The starting design is a nanobody that sits against a stretch of helices and connecting loop on arsenate reductase from Pseudomonadota. Every structure and binding outcome described here comes from computation, and none has been measured.

Target: MSRKVTIYHNPRCSKSRETLALLKDKGVEPEVVLYLDTPPDADTLKQLLKQLGFSSARQLMRHKEDLYRELILADPALTEDQLIAAMIDNPRLIERPIVVNEKGARIGRPPEAVLEILP

Starting design: EVQLLESGGGLVQPGGSLRLSCAASGFTFSSYAMSWVRQAPGKGPEWVSGIGVSSSTTYYADSVKGRFTISRDNSKNTLYLQMNSLRAEDTAVYYCARYSLTSSDNLRVYRGQGTLVTVSS

Predicted complex (target, then binder):
Amino acid sequence: MSRKVTIYHNPRCSKSRETLALLKDKGVEPEVVLYLDTPPDADTLKQLLKQLGFSSARQLMRHKEDLYRELILADPALTEDQLIAAMIDNPRLIERPIVVNEKGARIGRPPEAVLEILP
Amino acid sequence: EVQLLESGGGLVQPGGSLRLSCAASGFTFSSYAMSWVRQAPGKGPEWVSGIGVSSSTTYYADSVKGRFTISRDNSKNTLYLQMNSLRAEDTAVYYCARYSLTSSDNLRVYRGQGTLVTVSS
Repeated sequence: MSRKVTIYHNPRCSKSRETLALLKDKGVEPEVVLYLDTPPDADTLKQLLKQLGFSSARQLMRHKEDLYRELILADPALTEDQLIAAMIDNPRLIERPIVVNEKGARIGRPPEAVLEILP
Repeated sequence: EVQLLESGGGLVQPGGSLRLSCAASGFTFSSYAMSWVRQAPGKGPEWVSGIGVSSSTTYYADSVKGRFTISRDNSKNTLYLQMNSLRAEDTAVYYCARYSLTSSDNLRVYRGQGTLVTVSS
């Protein structure tokens, strides 16, 4: 389904809600993934990093999240596999929302950034 | 079993110097990148400095660049942190750290009990 739009969504996050509303205002009905309930696996996270154009898993992390500090995720000694493992185990580390389609992916911060990949 | 033992902390005046040591045992020390992490009272842990397997690759947090120097002696299984030009905001418990993945693919952080550095006039 090459025209499918997916949003990795947290209903308790204002930017995630605003982004979902923006998609609906543009006539898009995305598949909603509640990633806190159904965390993405390692292959999915690697694919998202590629679609976002990120060279490091840290670019997909919430750096102000207390757990980022508690796990010392800024440490350069951590490998990419270790950073991905941290996000799988602790999905609240994952930056949100993420909107994905056949053109790529964008983080909705600000929500309007996702318009860059819409038809 | 992995053991890390930090030492060399103490009370020092602003502008002073200390050298921290971390004795490692229970693993092949030379095969792991190593880090210094600190935790100030009432705060979460903060990464300070790291050193690669080859000892030629070193990293520093912006807050310590130019003042702190990380080094290792693989023949003694020891990690060092030379701290110069110390400031009050450097007051913390200092830990050396090593990372791994568990058999369940969970991130695990190894660190010792730490050594206290107090910078006070």

Residues are numbered sequentially along each chain, not by an antibody scheme. The target's loop residue D75 takes hydrogen bonds from binder S35 in CDR1, W47 in the framework and Y99 in CDR3. Around it, binder W47 and Y59 lie against target P76, binder A33 meets A77, and Y99 covers A77 and L78. Framework V37 and P45 rest on target I72, with P45 also reaching R69 and E70. Further along CDR3, L101 meets target Q82, L107 meets L78 and Q82, and N106 meets D89.

Each mutant is built on the best design so far, called the reference, and compared with it. All substitutions are in the binder.

For this binder, S35N/Y99W is predicted to hinder binding. Both original side chains offer a hydroxyl to target D75. Asparagine and tryptophan can also donate hydrogen bonds, but with different reach and geometry, which may suit the carboxylate poorly. The mutant has no reliable pose to confirm this, and the starting design remains the reference.

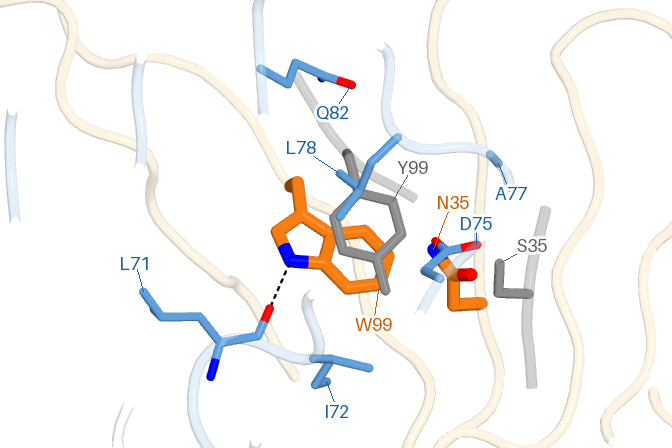
S35N/Y99W near target D75, A77 and L78, with old side chains in gray, new ones in orange and target residues in blue. Throughout, dashed lines are the polar contacts of just the one model drawn; the description keeps to bonds found in a majority of the models.

With Y99H/D105G, predicted binding goes down. In the reference, Y99 bonds to target D75 and covers A77 and L78, while D105, also in CDR3, only grazes target A85. Histidine is shorter than tyrosine and glycine can loosen a loop, but the mutant's placement is uncertain and either could be responsible.

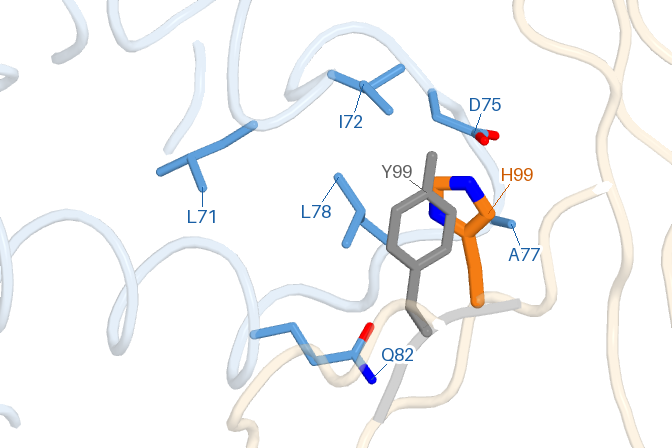
Y99H overlaid on the reference pose, beside target D75, A77 and L78.

The expected effect of S35Q/L101F is weaker binding. Glutamine lengthens the small side chain that bonds to target D75, and phenylalanine puts a rigid ring where leucine lies against target Q82. Crowding at either site is plausible, though the new contacts cannot be modeled with confidence.

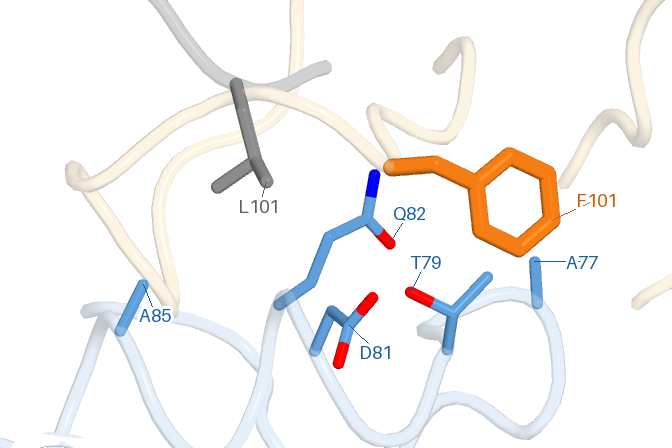
L101F overlaid on the reference pose, near target D81, Q82 and A85.

Modeling suggests that S35Y/Y99A, versus the reference, loosens binding to the target. Alanine removes the ring and hydroxyl that Y99 presents to the target loop, and tyrosine is much larger than the serine beside target D75. No dependable pose emerges, but a tyrosine at 35 apparently cannot stand in for the one at 99.

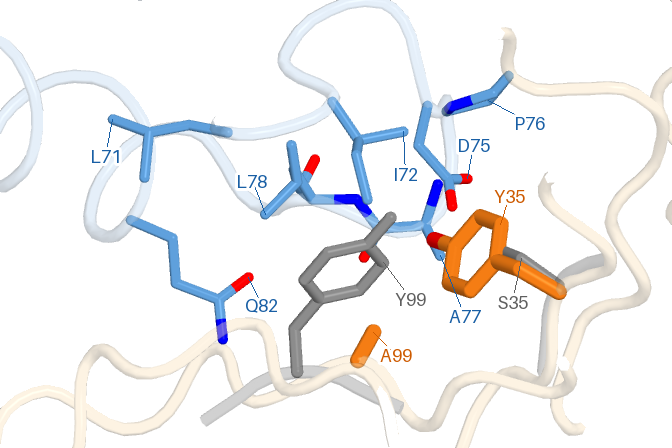
S35Y/Y99A overlaid on the reference pose, with target D75, P76, A77 and L78.

For this binder, N106R is predicted to help binding greatly. The CDR3 asparagine rests against D89 on a target helix, and arginine keeps that contact while adding a salt bridge. The gain belongs to this substitution alone, although the longer side chain could matter as well as the charge. N106R is carried forward in the new reference.

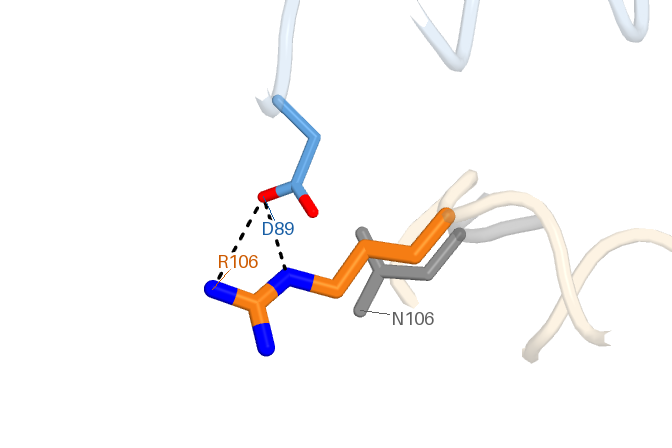
N106R beside target D89.

With Y59I, computed binding goes down sharply. The CDR2 tyrosine lies against target P76, a common pairing of an aromatic face with a proline ring. The branched isoleucine may fit this spot badly, but without a trustworthy pose the contacts do not explain so large a loss.

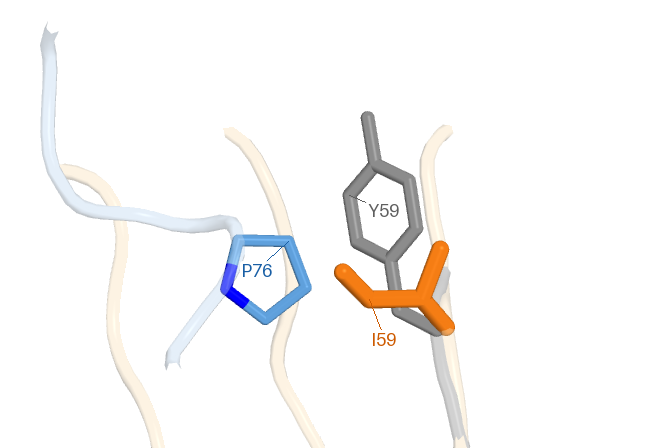
Y59I overlaid on the reference pose, next to target P76.

The predicted effect of Y99F/R106I is that binding gets much weaker. Phenylalanine keeps the ring at 99 but lacks the hydroxyl that bonds to target D75, and isoleucine cannot form the salt bridge to target D89. The mutant cannot be placed reliably, and this pair alone does not show which change matters more.

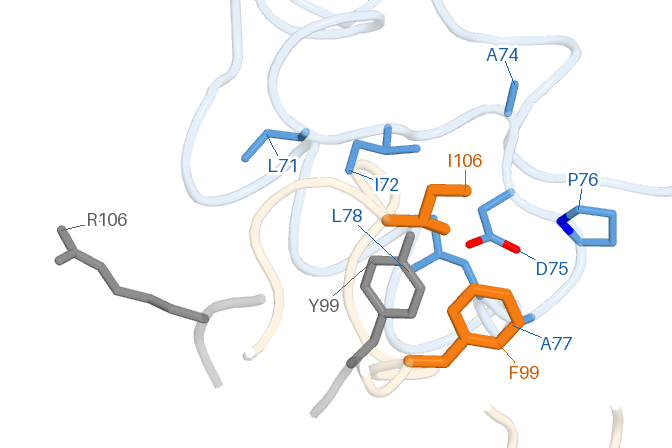
Y99F/R106I overlaid on the reference pose, with target D75, A77 and L78.

Modeling suggests that L101V/V109A loosens binding substantially compared with the reference. Both substitutions trim hydrophobic CDR3 side chains: L101 rests on target Q82, and V109 just brushes target L71 and I72. These modest contacts hardly account for the drop, so the residues may also support the shape of CDR3. The mutant's own contacts are unresolved.

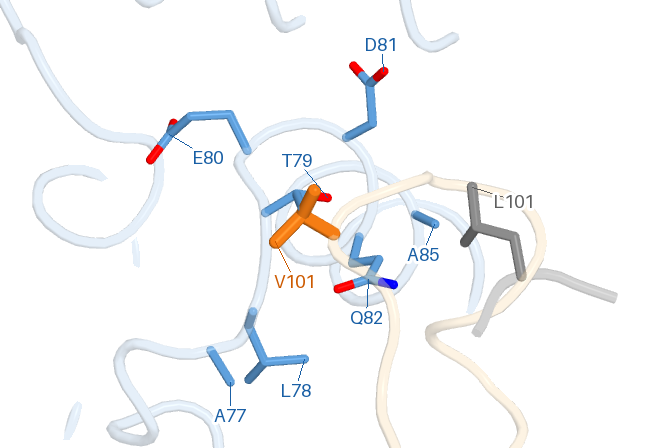
L101V overlaid on the reference pose, near target L78, D81 and Q82.

For this binder, S35R/D105E is expected to hinder binding severely. Arginine could in principle pair with target D75, but serine already reaches that residue, so there may be no room for a long side chain. Glutamate keeps the negative charge at 105, near target A85. No credible pose is available to test either effect.

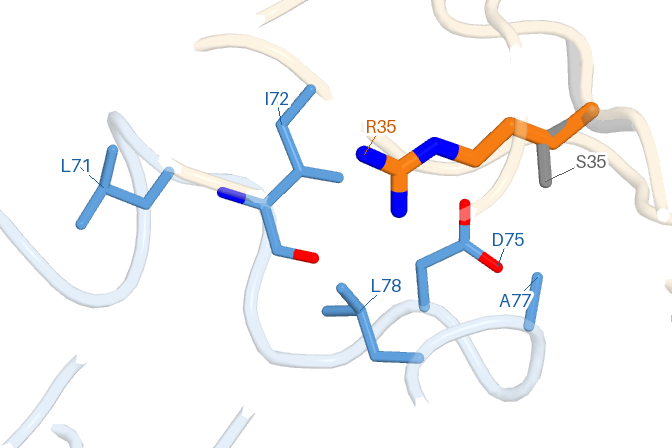
S35R overlaid on the reference pose, near target I72, D75 and L78.

With Y59N/R106I, predicted binding goes up. Asparagine lies against target P76 as tyrosine did, and isoleucine stays on target D89 while giving up the salt bridge. The contacts do not explain the gain. The bridge is evidently dispensable here, which points tentatively to the missing hydroxyl as the problem in Y99F/R106I. Both substitutions pass into the reference.

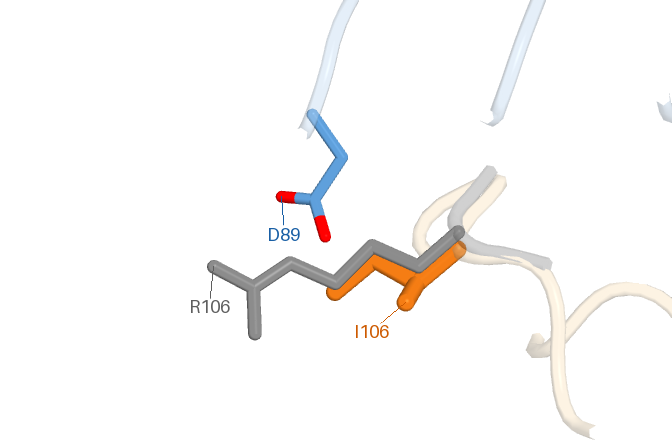
R106I beside target D89.

The expected effect of Y99T/I106R is that binding gets weaker. Threonine keeps contact with target L78 but loses D75 and A77. Binder S35 also loses its hydrogen bond to D75, and binder L107 leaves L78. Arginine restores the bridge to target D89, and binder W47 and V109 settle against target I72, but these gains seem too small to offset the disruption around D75.

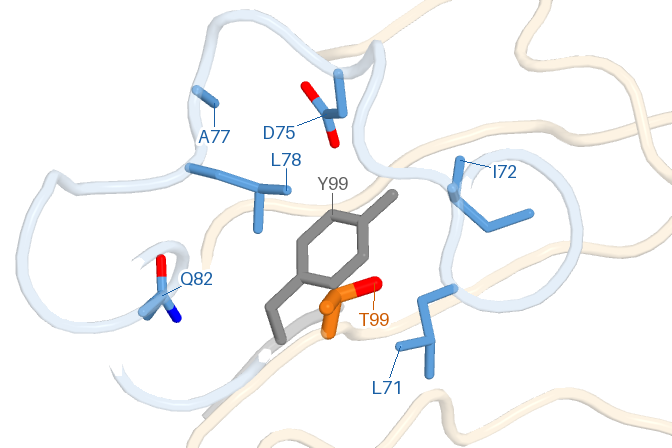
Y99T among target I72, D75, A77 and L78.

The modeled complex suggests that D105F/I106R, versus the reference, tightens binding to the target. Where aspartate only skims target A85, phenylalanine nestles against A42, D81, I84, A85 and I88, a largely nonpolar helical patch. It also removes a negative charge near the target's acidic side chains, while arginine regains the bridge to D89. Covering the patch is a plausible source of the gain, though the substitutions are not separated here. Both are kept, so the reference now carries N59, F105 and R106.

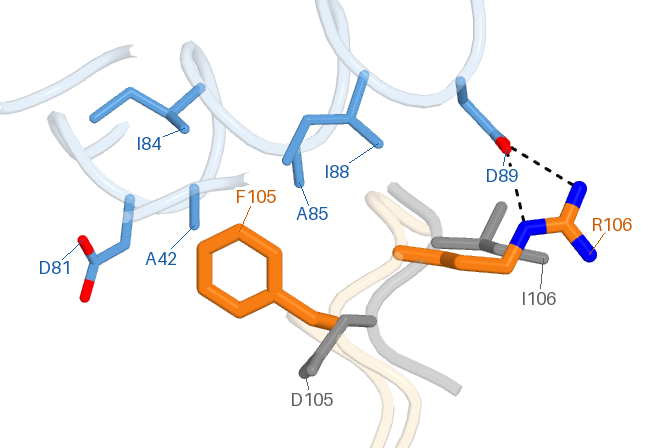
D105F/I106R with target A42, D81, I84, A85, I88 and D89.

For this binder, F105N/L107H is predicted to hinder binding greatly. Asparagine gives up the helical patch, keeping only a faint touch on target A85. Histidine retains target L78, leaves Q82, meets L71 and A86, and bonds to the L71 backbone. Elsewhere, the backbone of binder G44 bonds to target R69, while binder Y99 and V109 gain contact with I72 and L71, respectively. The added contacts apparently do not make up for replacing these nonpolar side chains with polar ones.

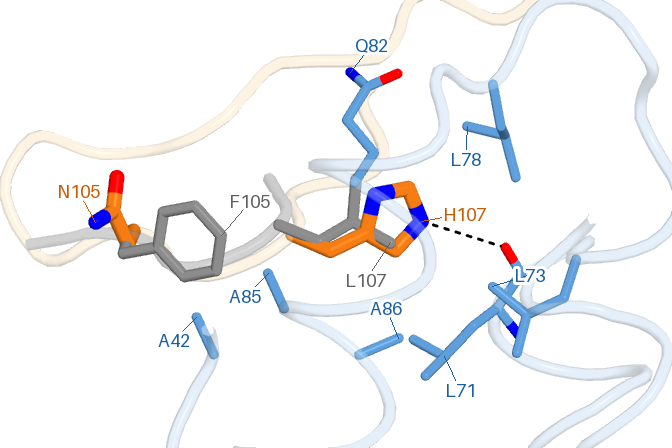
F105N/L107H with target A42, L71, L78, Q82, A85 and A86.

With R106E, computed binding stays about where it is. The salt bridge disappears and a negative charge sits close to target D89, so the contacts would suggest a loss that does not appear. Perhaps solvent screens the charges, or F105 now holds this part of CDR3 well enough. Positive charge at 106 is not required in this background, and the reference keeps R106.

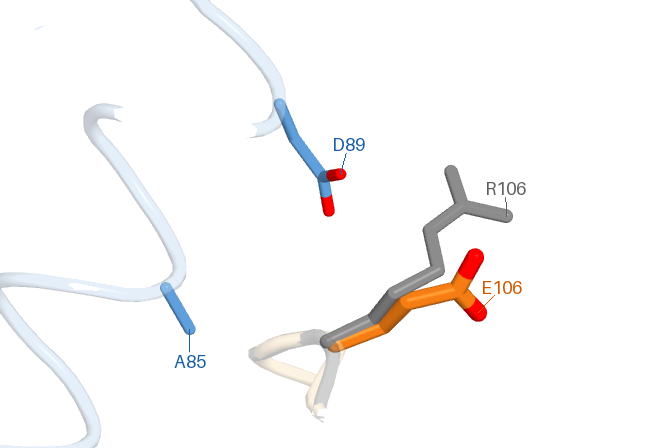
R106E near target A85 and D89.

The predicted effect of S55G/N59Y is much weaker binding. In the reference, these CDR2 residues do little at the interface: S55 has no lasting target contact, and N59 now only grazes target P76. The mutant's pose is uncertain and the contacts offer no explanation. Glycine may unsettle CDR2, or tyrosine may suit this background less well than asparagine.

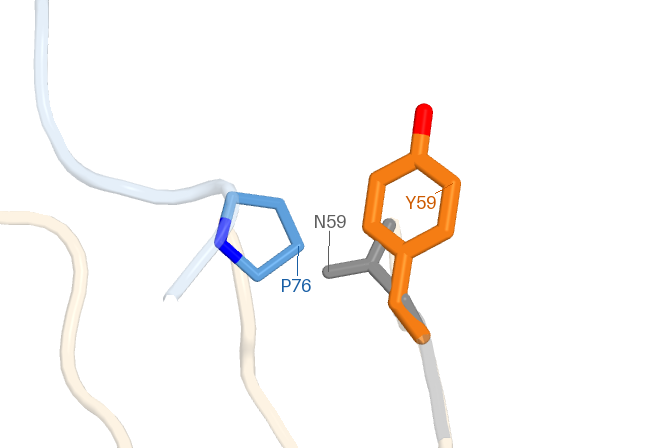
N59Y overlaid on the reference pose, next to target P76.

The modeled complex suggests that S35K/L107E loosens binding relative to the reference. The nanobody adopts a different pose, in which neither new side chain holds onto the target. The bond from position 35 to target D75 is gone, as is the contact of 107 with target L78 and Q82. Lysine may be too long for its site, and glutamate is a poor partner for the nonpolar L78.

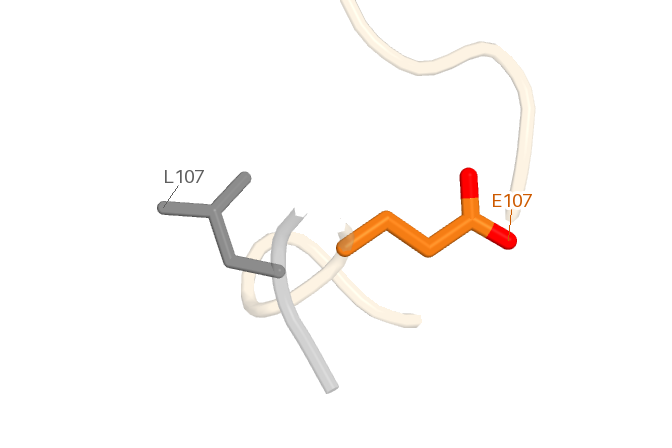
L107E with the reference binder overlaid on the mutant's pose, and no target residue close enough to draw.

For this binder, Y99G/S100R is expected to hinder binding severely. Glycine removes the whole side chain that engages target D75, A77 and L78, while arginine adds bulk and charge where serine barely reaches target Q82. The mutant has no convincing pose. Losing the tyrosine is the simplest reading, though S100R may contribute.

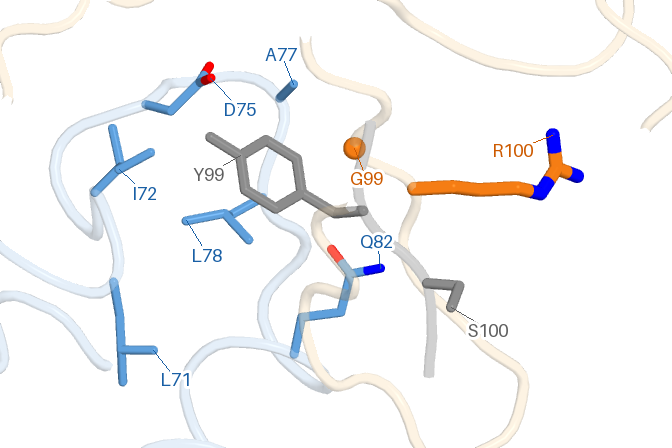
Y99G/S100R overlaid on the reference pose, with target D75, A77, L78 and Q82.

The best design overall is the starting sequence with Y59N/D105F/N106R. Its predicted binding is far better than that of the start, and its interface is modeled with confidence.

Final design: EVQLLESGGGLVQPGGSLRLSCAASGFTFSSYAMSWVRQAPGKGPEWVSGIGVSSSTTNYADSVKGRFTISRDNSKNTLYLQMNSLRAEDTAVYYCARYSLTSSFRLRVYRGQGTLVTVSS

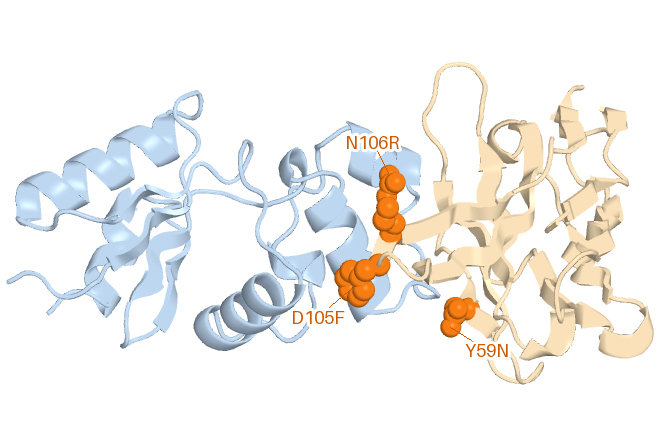
The final complex, with the target in pale blue, the binder in pale orange and the Y59N/D105F/N106R side chains as orange spheres.

The predictions favor a binder that surrounds target D75 with neutral hydrogen bond donors: a small serine at 35, tryptophan at 47 and tyrosine at 99, whose ring also covers target A77 and L78. Every mutant that alters 35 or 99 fares worse, although each carries a second substitution. W47 is never varied, nor are V37 and P45 against target I72, so their value rests on the modeled contacts alone.

They also favor sizeable nonpolar side chains in CDR3, with F105 on the target patch around I84, A85 and I88, L107 on L78 and Q82, and L101 on Q82. Arginine at 106, facing target D89, does much better than asparagine, but its charge is negotiable, since isoleucine and glutamate are each tolerated in some background. Asparagine is the best supported choice at 59, for reasons the contacts leave open. On this evidence, avoid isoleucine at 59, larger residues at 35 even when positively charged, replacing Y99, trimming L101 and V109 together, and polar replacements for F105 and L107.